User: How does this starting antibody Fv sit on chicken TBC1 domain family member 23 (TBC1D23)?

Target: QLPADLRAKVWKIALNVVGKGDSLASWDGCLDLPEQSIIHKDCQELIDRLSVPEDEKSVLLLDIESVITFYCKSRNVKYSSCLGWIHLLRPLVHLRLPRSDLYNCFYAIMNKYIPRDCFLKGRPFHLFRLLLQYHEPELCSFLDTKKMTPDSYALNWLGSLFSYYCSTEVTQAIWDGYLQQA

Starting design: VH: EVQLVQSGAEVKKPGESLKISCKGSGYSFTSYYIGWVRQMPGKGLEWMGMIYPDEEVEQYSPSFQGQVTISADKSITTAYLQWSSLKASDTAMYYCARLDFSTYGWFDPWGQGTLVTVSS VL: DIVMTQTPLSSPVTLGQPASISCRSSQSLVNKDGNTYLSWLQQRPGQPPRLLIYKISNRFSGVPDRFSGSGAGTDFTLKISRVEAEDVGVYYCMQATHFPLTFGGGTKVEIK

Predicted complex (target, then binder):
Amino acid sequence: QLPADLRAKVWKIALNVVGKGDSLASWDGCLDLPEQSIIHKDCQELIDRLSVPEDEKSVLLLDIESVITFYCKSRNVKYSSCLGWIHLLRPLVHLRLPRSDLYNCFYAIMNKYIPRDCFLKGRPFHLFRLLLQYHEPELCSFLDTKKMTPDSYALNWLGSLFSYYCSTEVTQAIWDGYLQQA
Amino acid sequence: EVQLVQSGAEVKKPGESLKISCKGSGYSFTSYYIGWVRQMPGKGLEWMGMIYPDEEVEQYSPSFQGQVTISADKSITTAYLQWSSLKASDTAMYYCARLDFSTYGWFDPWGQGTLVTVSS
Amino acid sequence: DIVMTQTPLSSPVTLGQPASISCRSSQSLVNKDGNTYLSWLQQRPGQPPRLLIYKISNRFSGVPDRFSGSGAGTDFTLKISRVEAEDVGVYYCMQATHFPLTFGGGTKVEIK
């Protein structure tokens, strides 16, 4: 388990982003996506749950919204609340990273650790069900009788790198081990 | 020692395609940007764009957006600059250089340059 | 785009005499982190550019101490205290604070 101050340094090294600089320097700063109000709302909800002074919340809100907006523009991806990106950002935001580090870490996580087929029925969900059936056959049978597929309950975990159902502290502990395995 | 070695000089006709290379050695190739710089005959230096090889994320100067493609193959520690259709105005010396944003925001080392000549 | 204006365009200098090159940016080069990412490059005839000075005033490894950089904000200077024959070439300032990265137009240093 890493000390909080050291965690930011270790994660940046593990994600190979120490040398990236300010990737947002190429961005025009415009928050003008068609779905921008959805992005703003989700970011506001995340910020509202943080224990930071109110005068810091507006700056942090802008940082997080900027990170999501620039990612969507640079990757040509439409934002949706169900993608789980707020849950990916939550552990990073608790590290109090500058905006440039926040974006670089978020991008690296999306690029290296979020399966491309998380948004489609694919092999990760099939494998997950096979492992569940092997280790917890009674639970797997119960879920089948309720017509719950692996993509209905595992998507939030895989798409959020296990953050969705966990507290920030637990998620950070998981990421401390998982990111260093890369 | 840290080195960037570029492919040899090219003589081409307008409309032909071209891909030139920049091979890095002696350092962690995936942990630094590789930038491309144009120097037209008798002129100064122009930044064309750069790529972060680990993520294959490229950024282009607005002046060069859509005119060239920057890419990298991290398995052979090589970056590329590519034209789909050369113009006579592409005649220039082309340099690659490593960018270090972790501490300094500066170019070192530079490749030796690749002279591209495009003429009818 | 940040415009980097160098003066003079050409600097003929007697051996052993000083040379001074000015670079002015259209905007402040002070980054949000407090650093100023202004560099100086030297390009000798027939060679690729090489780094001389980074972050205004820091000499890169292997650069003689006759080269010095100074300045702040938008105004920067490269000085060569005693010009030697090997100093002939074109000198460029470059900024990496703002996107896109931009270079000055160059200053040619020649021996009279």
């Amino acid at each position: 388990q890493l000390p909080a101050d050291l965690r930011a340094k270790v994660w940046k090294i593990a994600l190979n982003v120490v040398g990236k600089g300010d990737s947002l320097a190429s961005w025009d700063g415009c928050l003008d996506l068609p779905e921008q109000s959805i992005i703003h709302k989700d970011c506001q909800e995340l910020i509202d749950r943080l224990s930071v002074p109110e005068d810091e919340k507006s700056v942090l809100l802008l940082d997080i919204e900027s990170v999501i907006t620039f990612y969507c523009k640079s990757r040509n991806v439409k934002y949706s609340s169900c993608l789980g990106w707020i849950h990916l950002l939550r552990p990073l935001v608790h590290l109090r990273l500058p905006r440039s580090d926040l974006y670089n870490c978020f991008y690296a996580i999306m690029n290296k650790y979020i399966p491309r087929d998380c948004f489609l029925k694919g092999r990760p969900f099939h494998l997950f069900r096979l492992l569940l059936q092997y280790h917890e056959p009674e639970l797997c049978s119960f879920l089948d009788t309720k017509k719950m597929t692996p993509d209905s309950y595992a998507l939030n975990w895989l798409g959020s790198l296990f953050s969705y159902y966990c507290s920030t502290e637990v998620t950070q502990a998981i990421w401390d081990g998982y990111l260093q395995q890369a | 020692e840290v080195q960037l070695v570029q492919s040899g000089a090219e003589v081409k006709k307008p409309g032909e395609s071209l891909k030139i290379s920049c091979k890095g050695s002696g350092y962690s190739f995936t942990s630094y940007y590789i930038g491309w710089v144009r120097q037209m005959p008798g002129k100064g230096l122009e930044w064309m764009g750069m790529i972060y090889p680990d993520e294959e994320v490229e950024q282009y100067s607005p002046s060069f957006q859509g005119q060239v493609t920057i890419s990298a193959d991290k398995s052979i520690t090589t970056a590329y600059l590519q034209w789909s259709s050369l113009k006579a105005s592409d005649t220039a010396m082309y340099y690659c250089a490593r960018l270090d944003f972790s501490t300094y925001g500066w170019f070192d080392p530079w490749g030796q340059g690749t002279l591209v000549t495009v003429s009818s | 785009d940040i415009v980097m204006t160098q003066t003079p365009l050409s600097s003929p200098v007697t051996l052993g005499q000083p040379a001074s090159i000015s670079c002015r940016s259209s905007q402040s080069l002070v980054n949000k982190d407090g650093n100023t990412y202004l560099s100086w490059l030297q390009q000798r005839p027939g060679q690729p550019p090489r780094l001389l000075i980074y972050k205004i005033s820091n000499r890169f490894s292997g650069v003689p101490d006759r080269f010095s950089g100074s300045g702040a904000g938008t105004d920067f200077t490269l000085k060569i205290s005693r010009v030697e024959a090997e100093d002939v070439g074109v000198y460029y300032c470059m900024q990496a604070t703002h996107f896109p990265l931009t270079f000055g137009g160059g200053t040619k240093v020649e021996i009279k």

Expert: Every structure and binding effect here is computed rather than measured. Numbering runs sequentially along each chain.

The heavy chain surrounds the target's N16 to D22 loop. Heavy-chain T30, S31, Y52 and D54 hydrogen-bond to target N16. Heavy-chain Y33, Y52 and F101 lie against target K20, which forms a salt bridge with heavy-chain E55. Light-chain F99 rests on target A25 and S26, while light-chain K32 sits near the similarly positive target R99. This design is our first reference.

User: What happens with heavy-chain Y33Q and light-chain F99S?

Expert: The pair is predicted to be severely damaging. The original rings cover target K20, A25 and S26; with smaller polar replacements, no reliable pose emerges. Lost packing is a plausible cause, though neither change is isolated.

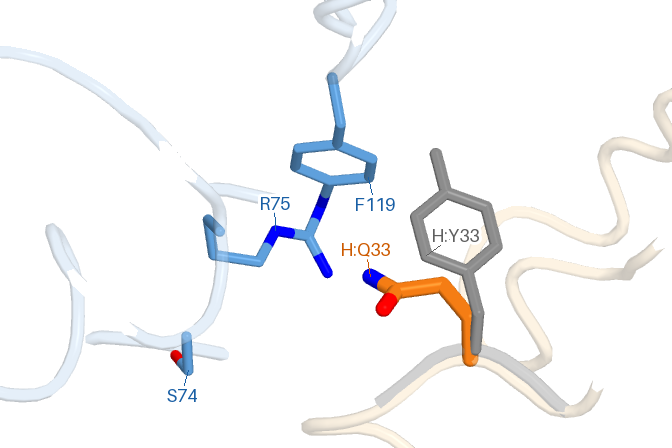
Heavy-chain Y33Q, with the reference overlaid on the new pose, shows the old side chain in gray, the new in orange and target S74, R75 and F119 in blue. Throughout, dashed lines are the polar contacts of just the one model drawn; only those that persist from model to model count as bonds in the text.

User: And heavy-chain Y33Q with heavy-chain F101Y?

Expert: This trial is also predicted to be very damaging. Both original rings touch target K20, and the variant cannot be placed with confidence. Suspicion falls on the recurring Y33Q, without proof.

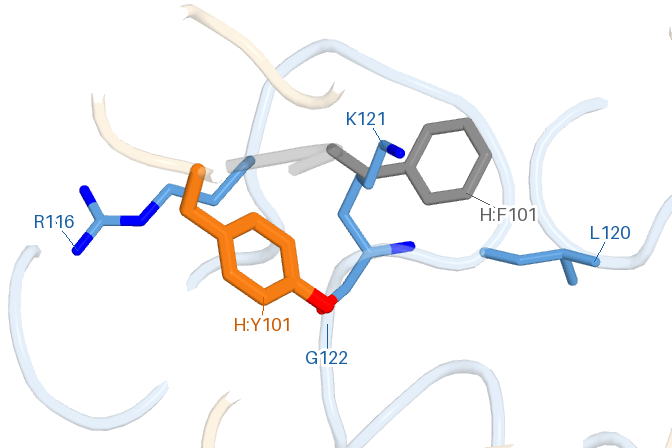
Heavy-chain F101Y appears by target R116, L120 and K121, with the reference overlaid on the new pose.

User: What about heavy-chain Y52N and F101D?

Expert: The prediction is again strongly damaging. Heavy-chain Y52 bonds to the target's N16 backbone, and both rings flank target K20. Short polar side chains probably cannot supply that enclosure, but the new pose is too uncertain to read.

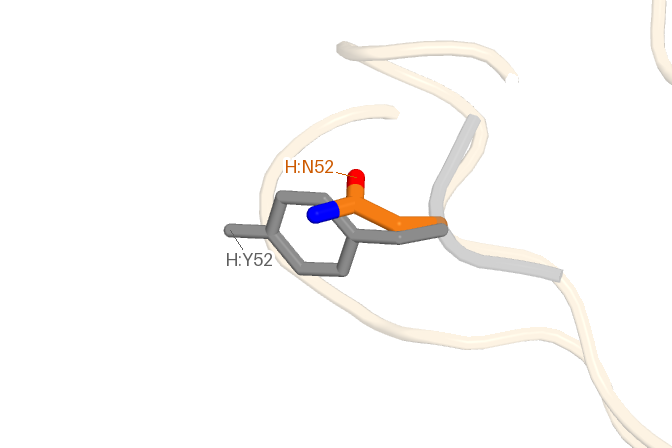
Heavy-chain Y52N is shown with the reference overlaid on the new pose.

User: How do heavy-chain Y33W and light-chain K32R fare?

Expert: Together they are predicted to be advantageous, and both enter the reference. Tryptophan keeps the packing on target K20 and adds a hydrogen bond to its backbone. Arginine remains near target R99, but now lies against it and forms a salt bridge with target D63, which may offset the repulsion. Either change could supply the gain.

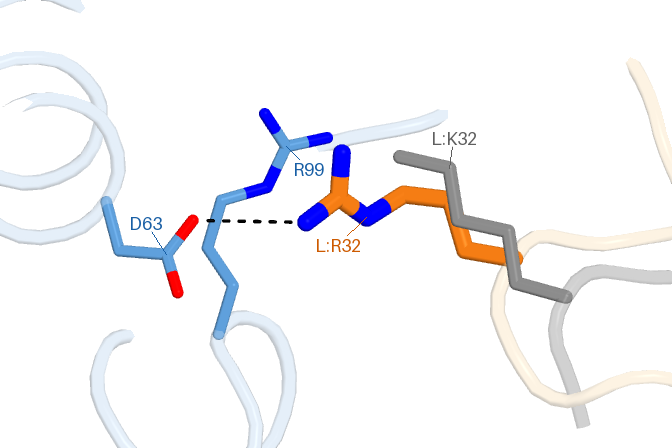
Light-chain K32R is shown with target D63 and R99.

User: What follows from heavy-chain W33M and light-chain R32K?

Expert: They are predicted to be highly damaging, leaving no dependable pose. They remove the ring on target K20 and the arginine that reaches target D63. Since the starting design docks with that same lysine, methionine is the likelier culprit, perhaps because it lacks a flat aromatic face.

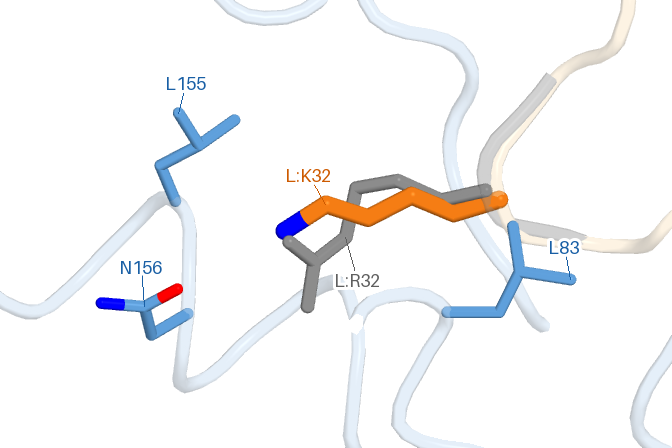
Light-chain R32K appears by target L83, L155 and N156, with the reference overlaid on the new pose.

User: And heavy-chain Y52Q alone?

Expert: That single change is predicted to be severely damaging. Tyrosine links the target's N16 backbone and K20, whereas glutamine yields no trustworthy placement. Glutamine can hydrogen-bond too, so the ring's shape and reach probably matter.

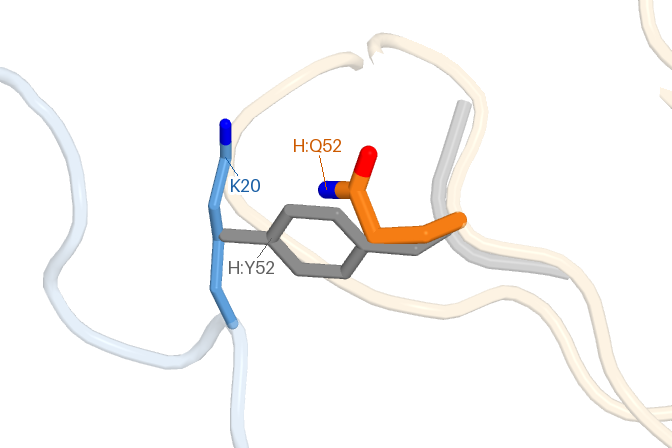
Heavy-chain Y52Q appears by target K20, with the reference overlaid on the new pose.

User: What does heavy-chain S31H do?

Expert: It is predicted to be damaging, so serine stays. A hydrogen bond to target N16 gives way to simple packing, suggesting that a small hydroxyl fits better. Light-chain R32 also loses its salt bridge to target D63 and its packing on R99, a distant effect the local contacts don't explain.

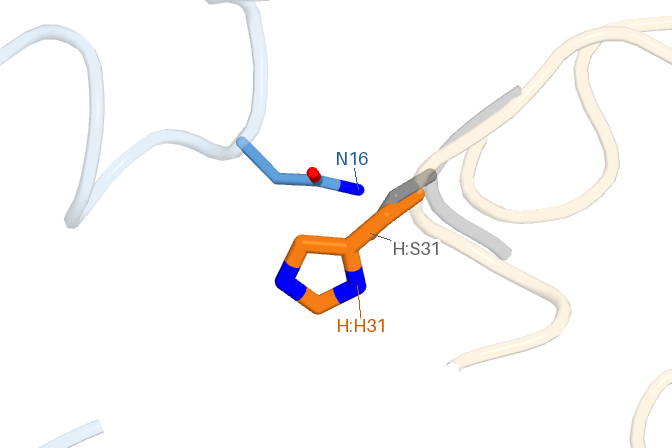
Heavy-chain S31H is shown with target N16.

User: How about light-chain D33Q?

Expert: It is predicted to be tolerated, essentially neutral, and the reference is unchanged. Aspartate has no consistent target contact. Glutamine reaches target P98, but that touch apparently adds little.

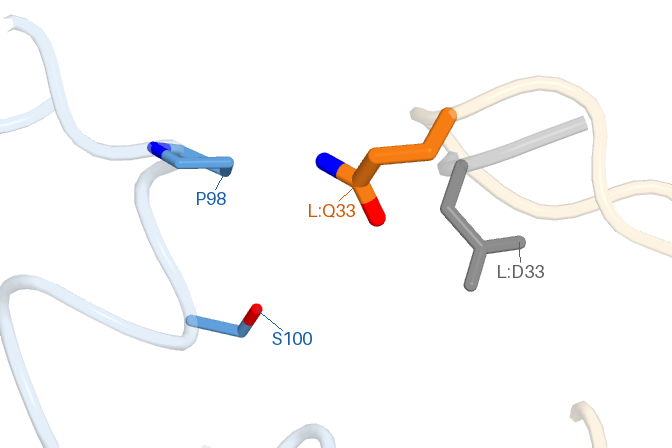
Light-chain D33Q is shown with target P98 and S100.

User: And light-chain D33E?

Expert: This change is predicted to be advantageous and joins the reference. Glutamate also reaches target P98, and it hydrogen-bonds to target S100. Glutamine has similar length and aspartate the same charge, so the benefit seems to need both reach and a carboxylate.

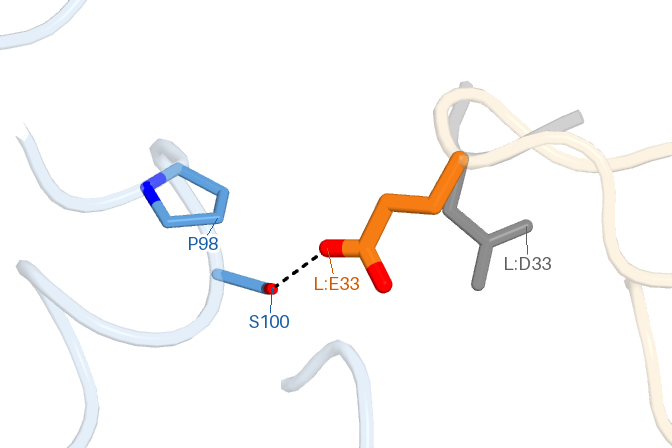
Light-chain D33E is shown with target P98 and S100.

User: What about heavy-chain W33D with light-chain N31Y?

Expert: The combination is predicted to be very damaging, with no credible pose. Light-chain N31 has no stable contact to lose, while heavy-chain W33 both covers and bonds to target K20. Losing tryptophan is the simpler explanation, although the added tyrosine could contribute.

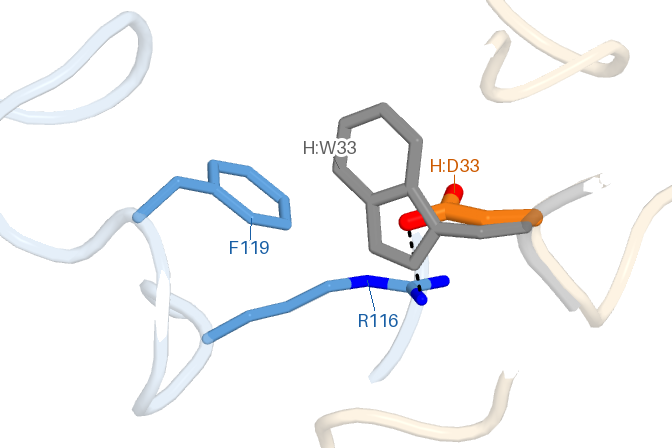
Heavy-chain W33D appears by target R116 and F119, with the reference overlaid on the new pose.

User: How do heavy-chain F101H and light-chain E33N compare?

Expert: They are predicted to be damaging, and neither is kept. Phenylalanine lies on target K20 and G21, with a backbone bond to G19. Histidine instead engages target G21 and D22. The shorter asparagine only grazes target P98 and S100, losing the hydrogen bond. Other contacts rearrange too, so the cause may be shared.

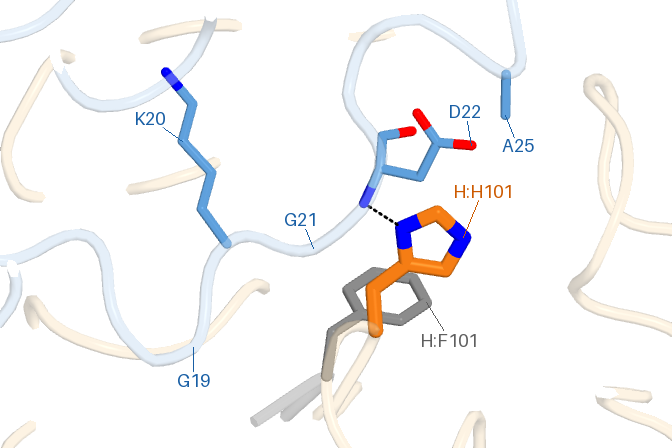
Heavy-chain F101H is shown with target G19, K20, G21 and D22.

User: And heavy-chain W33Y with light-chain N31Q?

Expert: A damaging effect is predicted, so the reference stands. Tyrosine still meets target K20 but lacks tryptophan's bond to its backbone, and heavy-chain F101 loses its packing on target K20 and G21. Neither amide at light-chain 31 holds a target contact, which points toward the heavy-chain change.

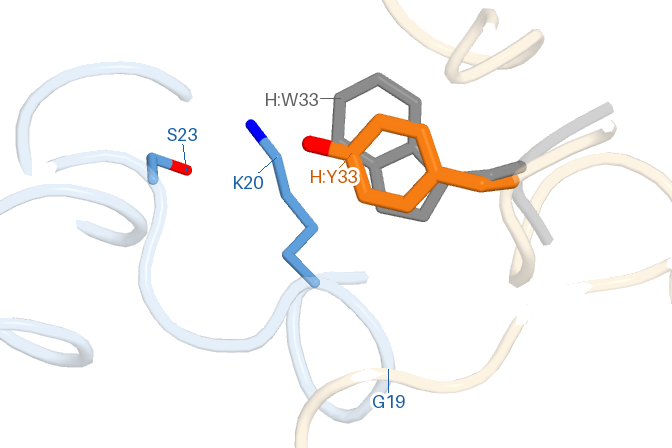
Heavy-chain W33Y is shown with target G19, K20 and S23.

User: What happens with heavy-chain F101Y and light-chain N31H?

Expert: This pair is predicted to be advantageous and is carried forward. Tyrosine preserves phenylalanine's contacts with target G19, K20 and G21. Histidine gives a previously idle position packing and a hydrogen bond with target D22, and light-chain E33 gains a bond to the target's S100 backbone. These additions may explain the gain, though neither change is tested alone. Tyrosine's fit here also strengthens the earlier suspicion of heavy-chain Y33Q.

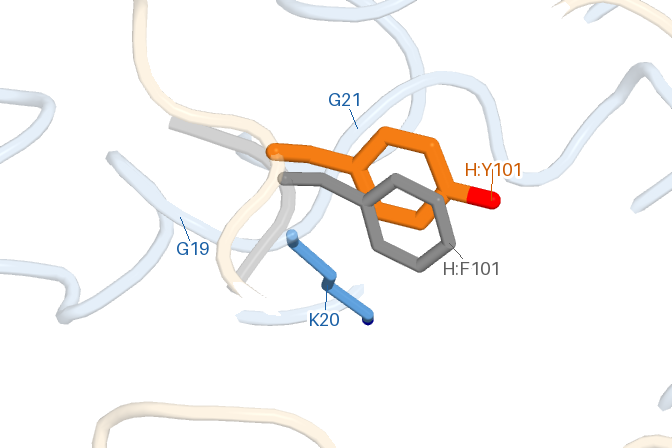
Heavy-chain F101Y is shown with target G19, K20 and G21.

User: What about heavy-chain W33D by itself?

Expert: It is predicted to be severely damaging. The ring that covers and bonds to target K20 is gone, and no reliable pose remains. An acid near lysine might look attractive, but this position appears to need aromatic surface.

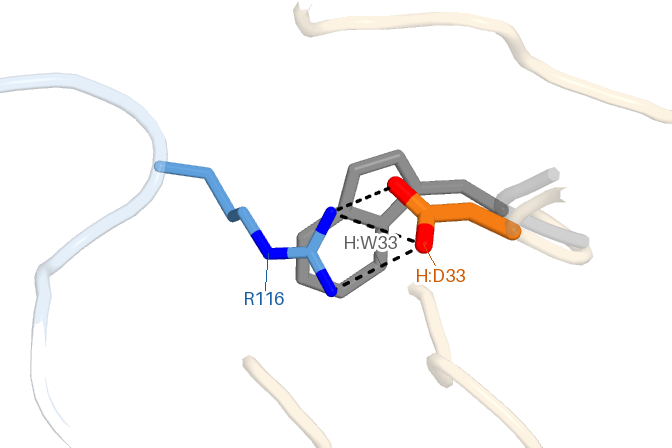
Heavy-chain W33D appears by target R116, with the reference overlaid on the new pose.

User: And heavy-chain E55D with S102G?

Expert: They are predicted to be slightly advantageous, and both enter the reference. Aspartate keeps glutamate's salt bridge to target K20 and its contact with target Y107. Serine only brushes target V18 and G19, whereas glycine bonds to G19 backbone to backbone. Glycine's flexibility may allow that approach, but the trial cannot separate the changes.

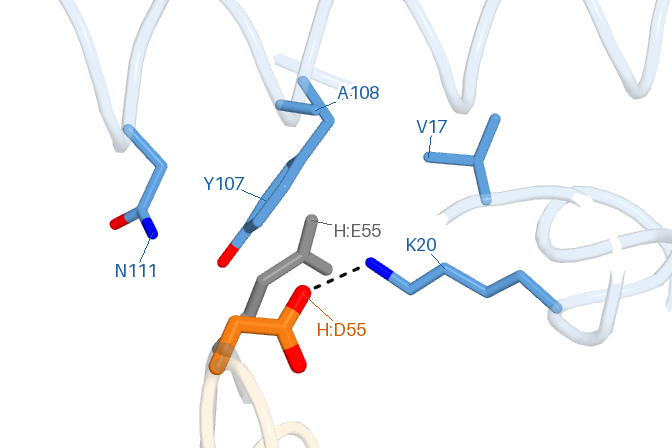
Heavy-chain E55D is shown with target K20, Y107 and N111.

User: Which design is best overall?

Expert: The current reference, predicted to be far better than the start, with a confidently modelled interface. It carries heavy-chain Y33W, E55D, F101Y and S102G, plus light-chain N31H, K32R and D33E.

Final design: VH: EVQLVQSGAEVKKPGESLKISCKGSGYSFTSYWIGWVRQMPGKGLEWMGMIYPDDEVEQYSPSFQGQVTISADKSITTAYLQWSSLKASDTAMYYCARLDYGTYGWFDPWGQGTLVTVSS VL: DIVMTQTPLSSPVTLGQPASISCRSSQSLVHREGNTYLSWLQQRPGQPPRLLIYKISNRFSGVPDRFSGSGAGTDFTLKISRVEAEDVGVYYCMQATHFPLTFGGGTKVEIK

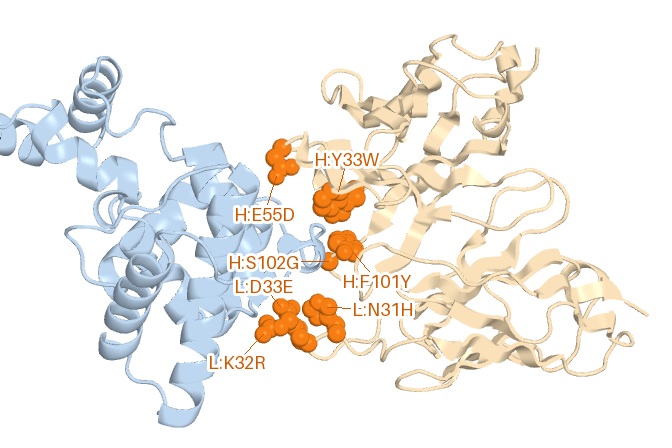
The whole complex shows the target in pale blue, the binder in pale orange and side chains that differ from the start as orange spheres.

User: What does this target want from a binder?

Expert: The predictions favor an aromatic enclosure around target K20: tryptophan at heavy-chain 33, tyrosine at 52 and tyrosine or phenylalanine at 101, with an acid at heavy-chain 55 to pair the charge. Small residues suit the neighbouring loop positions, with heavy-chain S31 bonding to target N16 and, more tentatively, heavy-chain G102 to target G19.

On the light chain, the favored designs have polar side chains that reach a partner: H31 to target D22, R32 to target D63 and E33 to target S100. They also keep light-chain F99 against target A25 and S26.

Above all, the predictions argue against trading the rings at heavy-chain 33 and 52 for nonaromatic side chains, even when the replacement offers a complementary charge. They also disfavor histidine in place of the small hydroxyl at heavy-chain 31.